User: The target is a bacterial type II toxin-antitoxin system toxin of the RelE/ParE family: MKPVHFVGSSREDLRELPESVQETSGFQLFKVQQGKEPDDWKPMPTVGAGVQEIRVREASGAYRVFYVAKFQEAVYVLHVFEKRSQKTA

The starting binder is an antibody Fv: VH: EVQLVESGGGLVQPGGSLRLSCAASGFDISNRNMHWVRQAPGKGLEWVAYIDTSSGSTDYADSVKGRFTISADTSKNTAYLQMNSLRAEDTAVYYCARLVFVIGVDLFLFKMYWGQGTLVTVSS VL: DIQMTQSPSSLSASVGDRVTITCRASQDIYNALAWYQQKPGKAPKLLIYSADKLESGVPSRFSGSGSGTDFTLTISSLQPEDFATYYCQQVLKNPLTFGQGTKVEIK

Predicted structure:
């Protein structure tokens, strides 16, 4: 199982989100650590080679976790944010 | 508060069937890991089944594969364990449990929450 | 499957004693280890999660340590209410597995 490494402010950004979003994101990243796919994801080649996006939707809003899992040593969490366009609907 | 309440236990004959329910309150079981764990009288704890409620993916202990089915109804906030072809060795208290993953300071935190259990007795 | 081996299977100790219980995983489980207390007729009660984090409401005399494959639960000053069976559990991957249990008896 690969460890998770948080890049830049991604750890702090995730911790500032609602606890339910942290739980859901944590479970999805845990699946990636085991070599499994998240439940709702897509590739993000415009961000970088091998970059993928976990998509999390809850009552509080829509959230995204960008990560790379292609490296042998770790899963890298690159960016975490709320997608505000869905929130304002 | 967060609660898991099991129900549906009872006395059943070998070869019979029984469905256990795990009613959750204080949280939504959507996108959660739900588990069943059992404990035979005077024995240790044995994991039984798992469901990822978001994908519907399941996993089972070898001792129950093909006989037990875990499921969830997110609209009722309830997980189920369907037990078929019951045997005397299935006699146990059955606990519903939820595994939580939370971001800590340096790494993920892993925390399991348990219900109070429901007794299943398989006897002639 | 990840096997969890607890030691000892039972022990007797006096009130005020320091008690240690060990748990060994058959492979690296990082910090994905929980400790439980169970009294007869009751559900397991979480004491320690993530190897060394004390659960809310659990007395500070309980502590956990270790990572990887070797883990320890410590009760720094045993109290009469600590008579129970203690279990370790790995939560890294299915099948989730438990130690055999350690029965603690108060002299």
């Amino acid at each position: 199982m690969k460890p998770v490494h948080f890049v830049g402010s991604s750890r702090e950004d995730l911790r500032e989100l609602p606890e339910s979003v942290q739980e859901t994101s944590g479970f999805q990243l845990f699946k990636v650590q085991q070599g499994k796919e998240p439940d709702d994801w897509k590739p993000m080649p415009t961000v970088g080679a091998g970059v993928q996006e976990i998509r999390v939707r809850e009552a509080s809003g829509a959230y995204r976790v960008f990560y790379v899992a292609k490296f042998q040593e770790a899963v890298y969490v690159l960016h975490v944010f709320e997608k505000r366009s869905q929130k304002t609907a | 508060e967060v609660q898991l309440v099991e129900s549906g236990g009872g006395l059943v004959q070998p070869g019979g069937s029984l469905r256990l329910s795990c009613a959750a309150s204080g949280f939504d079981i959507s996108n959660r890991n739900m588990h069943w764990v059992r404990q035979a009288p005077g024995k240790g704890l044995e994991w039984v089944a798992y469901i990822d409620t978001s994908s519907g993916s399941t996993d089972y202990a070898d001792s129950v594969k093909g006989r037990f089915t875990i499921s969830a109804d997110t609209s009722k906030n309830t997980a189920y364990l369907q037990m078929n072809s019951l045997r005397a060795e299935d006699t146990a208290v059955y606990y519903c449990a939820r595994l939580v993953f939370v971001i800590g300071v340096d790494l993920f935190l892993f925390k399991m929450y348990w219900g109070q259990g429901t007794l299943v007795t398989v006897s002639s | 499957d990840i096997q969890m081996t607890q030691s000892p299977s039972s022990l007797s100790a006096s009130v005020g004693d320091r008690v240690t219980i060990t748990c060994r995983a058959s492979q690296d489980i990082y910090n994905a280890l929980a400790w439980y207390q169970q009294k007869p007729g009751k559900a397991p009660k979480l004491l320690i999660y993530s190897a060394d984090k004390l659960e809310s409401g659990v007395p500070s005399r309980f502590s956990g340590s270790g990572s990887g494959t070797d883990f320890t639960l410590t009760i720094s000053s045993l109290q009469p209410e600590d008579f129970a069976t203690y279990y370790c559990q790995q939560v890294l991957k299915n099948p989730l597995t438990f130690g055999q249990g350690t029965k603690v008896e108060i002299k």

Where does it sit?

Model: Its loops cover a largely helical surface from R11 to Q34, along with nearby M1, V4 and F6. Binder residues carry HC or LC for heavy or light chain, numbered sequentially along each, and unprefixed residues are the target's. All structures and binding outcomes here are predictions from a model, not measurements. Each mutant is built on and compared with the reference, the best design so far.

User: What does HC F101R do in CDR-H3?

Model: The calculation is indifferent to it, so the reference stays. HC F101 lies against G26, F27 and F30, a nonpolar patch that seems a poor home for a charge. But the mutant cannot be placed reliably, and contacts do not explain the tie.

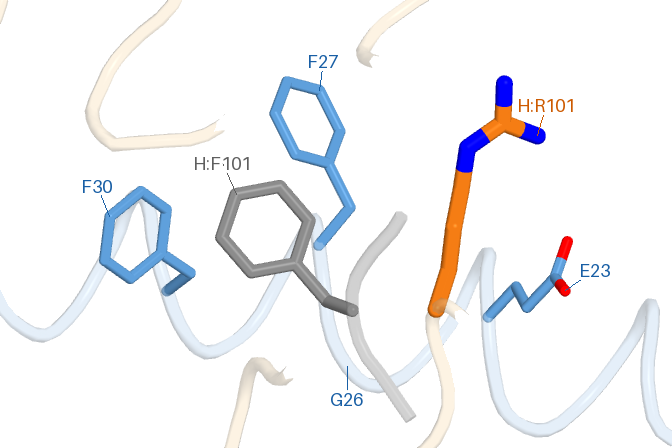
HC F101R near E23, G26, F27 and F30, with the old side chain gray, the new one orange and target residues blue. The close-ups each come from a single predicted structure, whose polar contacts are dashed; some don't hold up in repeat predictions, and the text doesn't count them.

User: And HC D52S + HC F101P?

Model: Again the calculation has no preference, and neither mutation is kept. Serine removes a CDR-H2 negative charge close to D39, while proline gives up the aromatic ring. A gain might offset a loss, but the pose is too uncertain to tell.

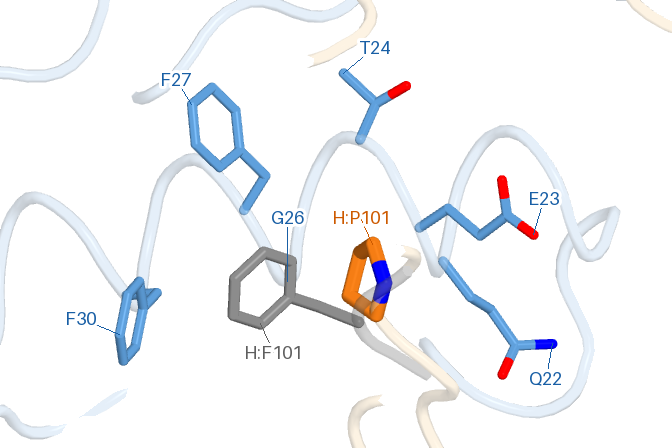
HC F101P laid onto the reference pose, near E23, G26, F27 and F30.

User: How about HC N33Y + HC D106Q?

Model: The pair is neither favored nor disfavored, leaving the reference unchanged. In CDR-H1, tyrosine rests against F27, which asparagine only grazes. In CDR-H3, a glancing contact with R11 becomes one with V4. The added aromatic packing brings no net predicted benefit in this pairing.

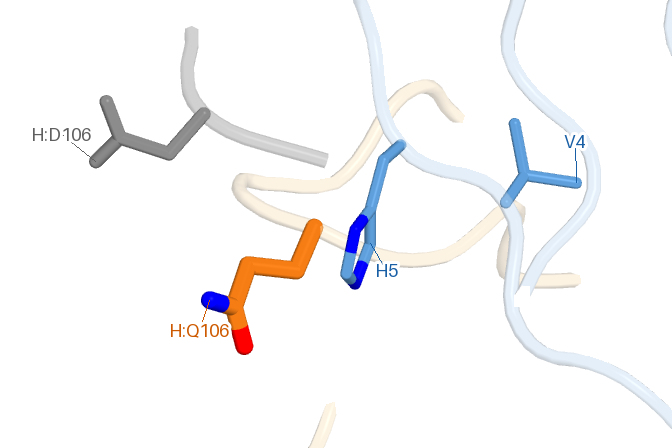
HC D106Q near V4 and H5, with the old binder laid onto the new pose.

User: What about HC R32Y + HC D106E?

Model: This mutant is disfavored by the calculation and dropped. Tyrosine cannot reproduce the salt bridge from HC R32 to E23, while glutamate lengthens an acid that just brushes R11. Without a dependable pose, neither change can be singled out.

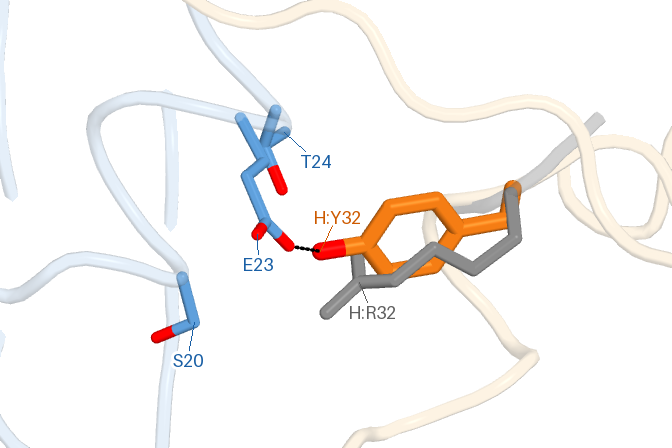
HC R32Y beside S20, E23 and T24.

User: How does HC N31Y + HC S54K fare?

Model: The calculation favors it, and it becomes the reference. The CDR-H1 tyrosine lies against T24, which asparagine hardly reaches. In CDR-H2, lysine meets D39, where serine has no steady contact. A positive side chain plausibly suits that acidic neighbor, though the modelled contact is packing and not a salt bridge. The pose also shifts, adding hydrogen bonds from HC R32 to the S20 backbone and from the LC L92 backbone to Q34. The credit cannot be divided between the mutations.

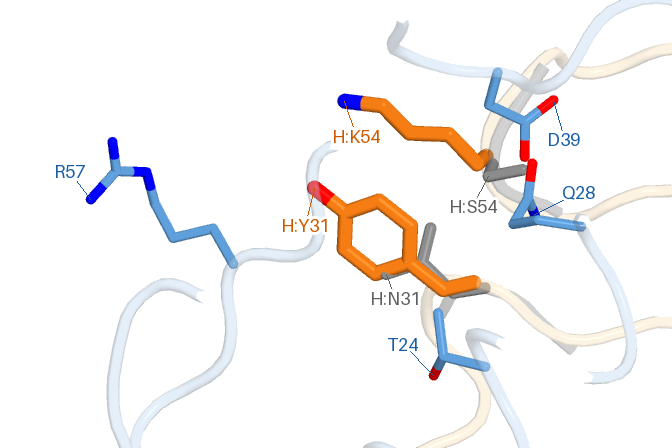
HC N31Y + HC S54K with T24, Q28, D39 and R57.

User: What happens with HC F101R + LC Y30N?

Model: It is strongly disfavored and discarded. Besides removing the ring over G26, F27 and F30, it replaces a CDR-L1 tyrosine that leans on M1 and hydrogen-bonds to its backbone. No trustworthy pose emerges. The earlier tie for HC F101R came on a different reference, so it does not pin the blame on LC Y30N.

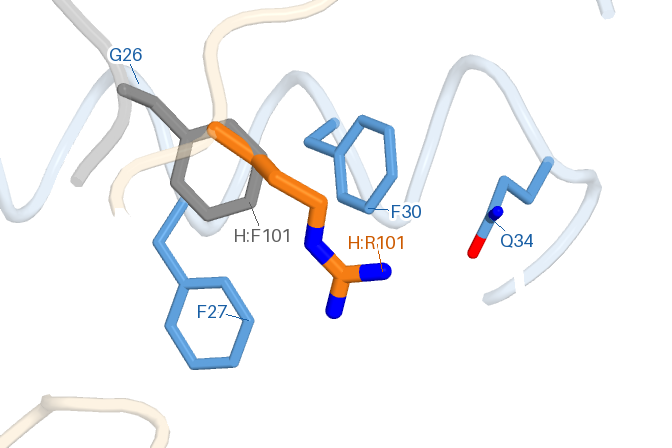
HC F101R laid onto the reference pose, near G26, F27, F30 and Q34.

User: And LC A32F, in CDR-L1?

Model: Favored by the calculation, it is carried forward. Alanine makes no lasting contact, whereas phenylalanine reaches M1 and F30. Methionine and aromatic rings are good partners for another ring, so the gain probably comes from covering nonpolar surface that a methyl group cannot reach.

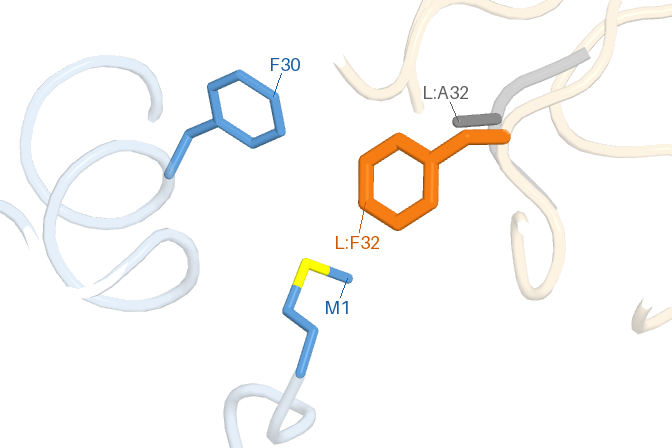
LC A32F with M1 and F30.

User: What does HC R98G + HC V105K give?

Model: The calculation disfavors it heavily, so the reference holds. Glycine removes the salt bridge from HC R98 to E23. HC V105 hydrogen-bonds to R11 through its backbone, which lysine could do too, but it would bring a positive charge near that arginine. Either could hurt, and the mutant's placement is unresolved.

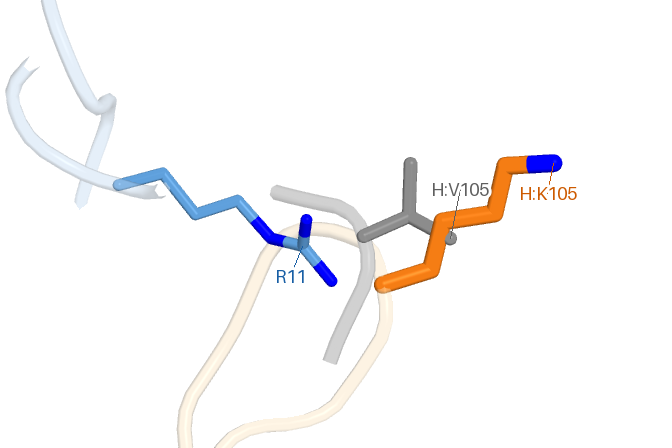
HC V105K beside R11.

User: What about HC I103L, in CDR-H3?

Model: This one is favored by the calculation and taken as the new reference. Isoleucine contacts L14, R15 and Q22. Leucine keeps L14 and R15, trades Q22 for F6 and R11, and adds a backbone hydrogen bond to R15. The residues are the same size, so branching farther from the backbone likely fits better among these nonpolar groups and arginine stems. The gain comes despite losing the bond from LC L92 to Q34.

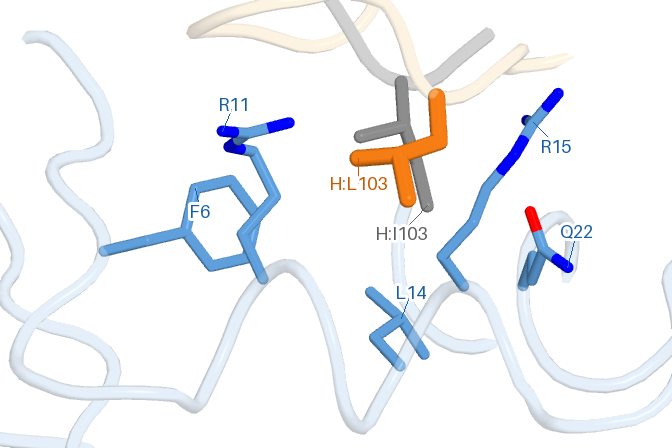
HC I103L among F6, R11, L14, R15 and Q22.

User: And HC Y31Q + HC R32T, in CDR-H1?

Model: The calculation favors the pair, and both join the reference. Glutamine preserves the packing with T24, and its amide adds a hydrogen bond to the R57 backbone. Threonine only skims F27, giving up arginine's salt bridge with E23 and hydrogen bonds to T24 and the S20 backbone. Meanwhile, LC L92 regains its bond to Q34. The new bonds may compensate, though neither mutation is isolated. HC R32 is evidently dispensable here, so its salt bridge may not be why HC R32Y + HC D106E lost.

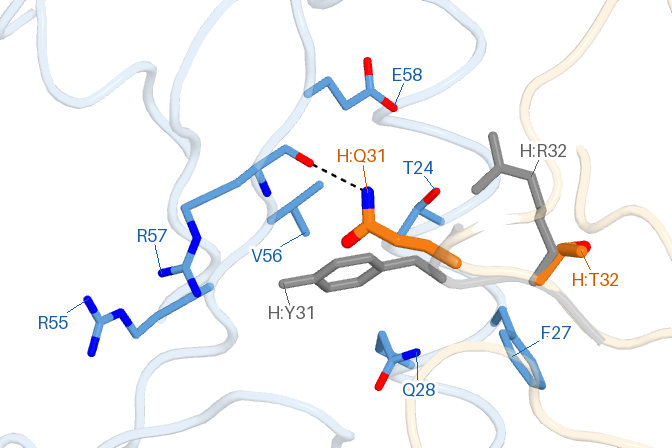
HC Y31Q + HC R32T near T24, F27, V56, R57 and E58.

User: How does HC L103Y + LC L92M come out?

Model: It is disfavored by a wide margin and set aside. Tyrosine may be too bulky for leucine's place among F6, R11, L14 and R15. Methionine replaces the CDR-L3 leucine that contacts M1 and bonds to Q34. With no reliable pose, crowding remains a guess.

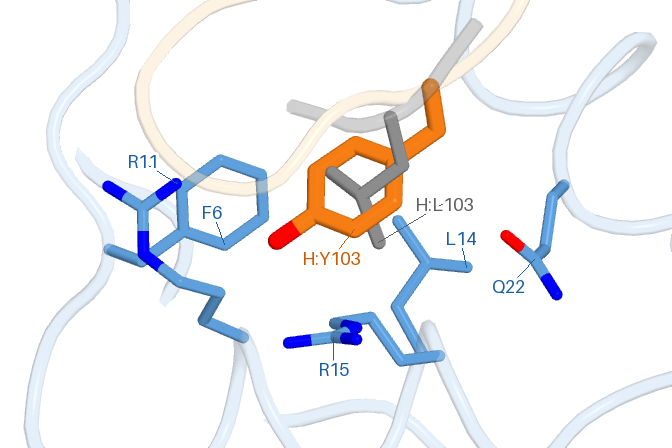
HC L103Y with F6, R11, L14, R15 and Q22.

User: What about HC F101P + HC V105S?

Model: The calculation strongly disfavors it, and the reference stands. Proline keeps G26 and F27 and picks up E23, but loses F30. Serine only brushes R11, without the backbone hydrogen bond. HC F110 and LC L92 now meet F30, yet HC Q31 lets go of T24 and R57, and HC D52 leaves F27. The disturbance extends well beyond CDR-H3.

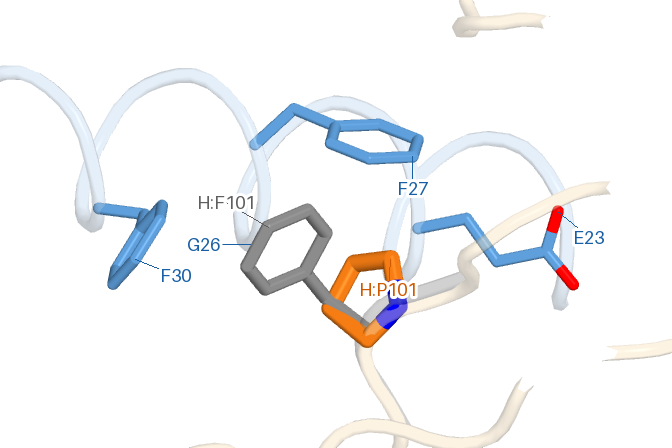
HC F101P with E23, G26, F27 and F30.

User: And HC F108S + LC L92F?

Model: That pair is also sharply disfavored and not retained. HC F108, in CDR-H3, covers F6, L14, G26 and L29, a hydrophobic patch that small, polar serine would probably leave unfilled. The other mutation puts a bulkier residue beside M1 and Q34. The model cannot settle on a pose, so the cause stays open.

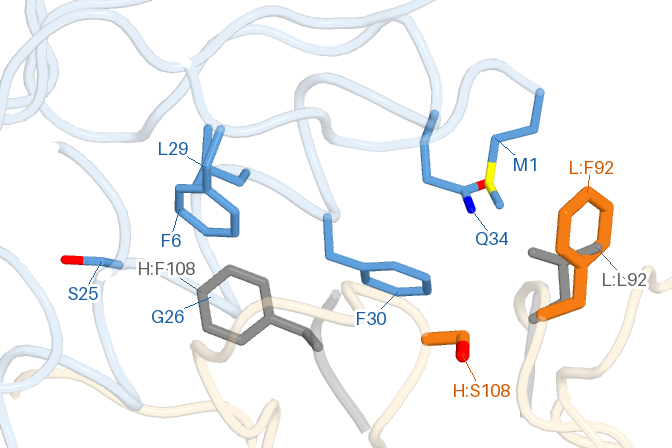
HC F108S + LC L92F laid onto the reference pose, near M1, F6, G26, L29, F30 and Q34.

User: What does HC Y50H + LC L92G do?

Model: It is heavily disfavored by the calculation, so nothing is carried over. In CDR-H2, histidine loses tyrosine's faint contact with F27. Glycine keeps the backbone bond to Q34 but has no side chain to offer M1. The pose shifts, separating HC Q31 from the R57 backbone and HC V100 from E23. The replaced residues may help position the loops, although their roles cannot be separated.

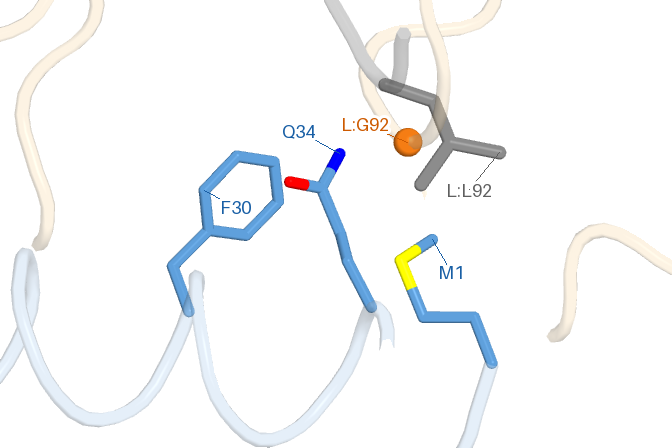
LC L92G near M1, F30 and Q34.

User: And HC F101P on its own?

Model: The calculation disfavors it strongly, leaving the reference intact. Proline again contacts E23, G26 and F27 but not F30, and HC F110 meeting F30 does not make up for it. So HC V105S is not needed for a large drop. Lost aromatic packing or a constrained backbone could be responsible. Since replacements here tie on the starting design, the ring may matter most once the surrounding interface fits better.

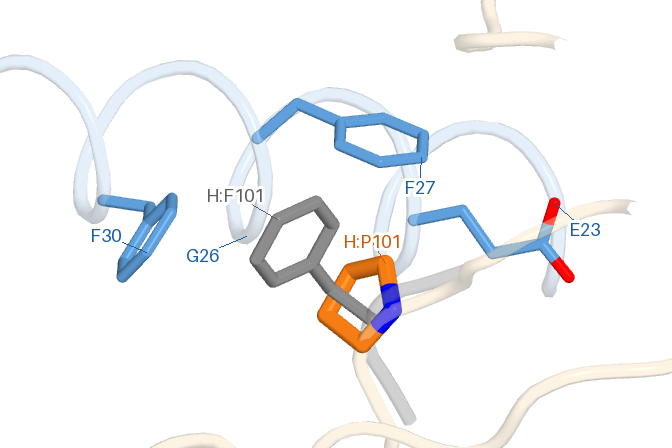
HC F101P beside E23, G26, F27 and F30.

User: How about HC L103P + LC Y30L?

Model: This mutant is greatly disfavored and not adopted. Proline contacts L14, R15 and Q22, losing F6, R11 and the backbone bond to R15. The LC leucine touches M1 and K2 but lacks a hydroxyl, and the bond to the M1 backbone disappears. LC F32 also loses M1, while HC F108 gains V4. Both sites keep some packing but lose a hydrogen bond, and either may account for the drop.

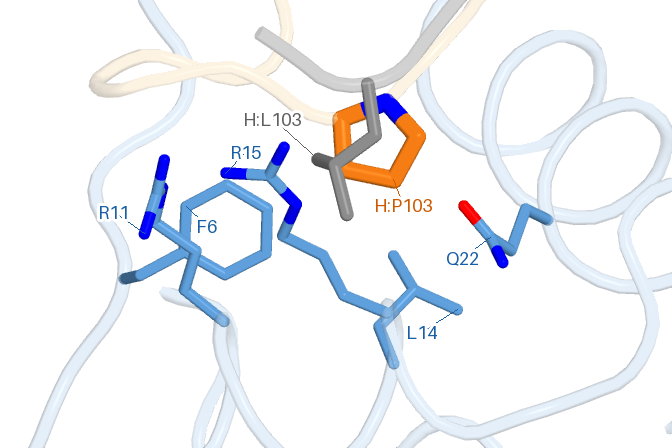
HC L103P among F6, R11, L14, R15 and Q22.

User: What about HC F108I?

Model: The calculation disfavors it by a large margin, and phenylalanine stays. Isoleucine retains F6, G26 and L29 but exchanges L14 for V4, and HC L103 loses its packing with R11. Being hydrophobic is apparently not enough. A broad, flat ring may span this patch and support the neighboring loop residues better.

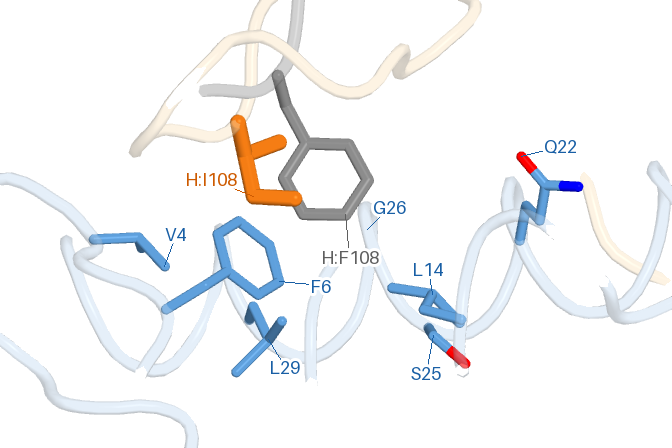
HC F108I with V4, F6, L14, G26 and L29.

User: Which design is best overall, and what does this target want?

Model: The best carries HC N31Q + HC R32T + HC S54K + HC I103L + LC A32F. The calculation favors it greatly over the start and models its interface with confidence.

Its sequence is: VH: EVQLVESGGGLVQPGGSLRLSCAASGFDISQTNMHWVRQAPGKGLEWVAYIDTKSGSTDYADSVKGRFTISADTSKNTAYLQMNSLRAEDTAVYYCARLVFVLGVDLFLFKMYWGQGTLVTVSS VL: DIQMTQSPSSLSASVGDRVTITCRASQDIYNFLAWYQQKPGKAPKLLIYSADKLESGVPSRFSGSGSGTDFTLTISSLQPEDFATYYCQQVLKNPLTFGQGTKVEIK

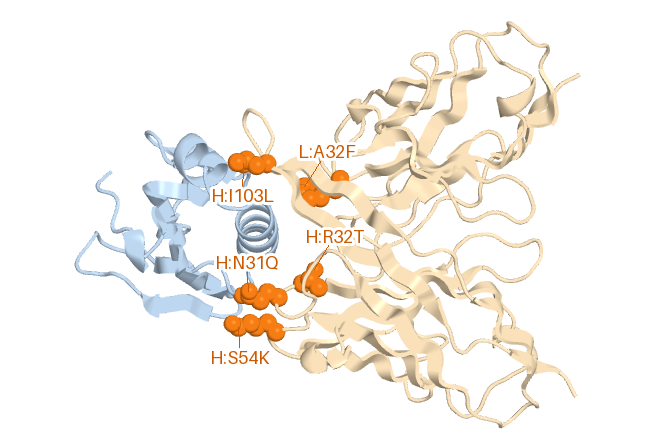
The whole final complex, with the target pale blue, the binder pale orange and side chains that differ from the start as orange spheres.

The predictions favor a closely fitted hydrophobic center. Single mutations give the clearest support: HC F101 over G26, F27 and F30; HC F108 over F6, L14, G26 and L29; HC L103 among F6, R11, L14 and R15; and LC F32 against M1 and F30.

Around it, with evidence only from paired mutations, they favor an amide at HC 31 reaching the R57 backbone, threonine at HC 32 and lysine at HC 54 beside D39. They also favor keeping HC R98 paired with E23, the HC V105 backbone bonded to R11, and LC Y30 and LC L92 against M1.

On this interface, the predictions argue against proline at HC 101 and isoleucine at HC 108. Less directly, they discourage arginine at HC 101, serine at HC 108, and tyrosine or proline at HC 103.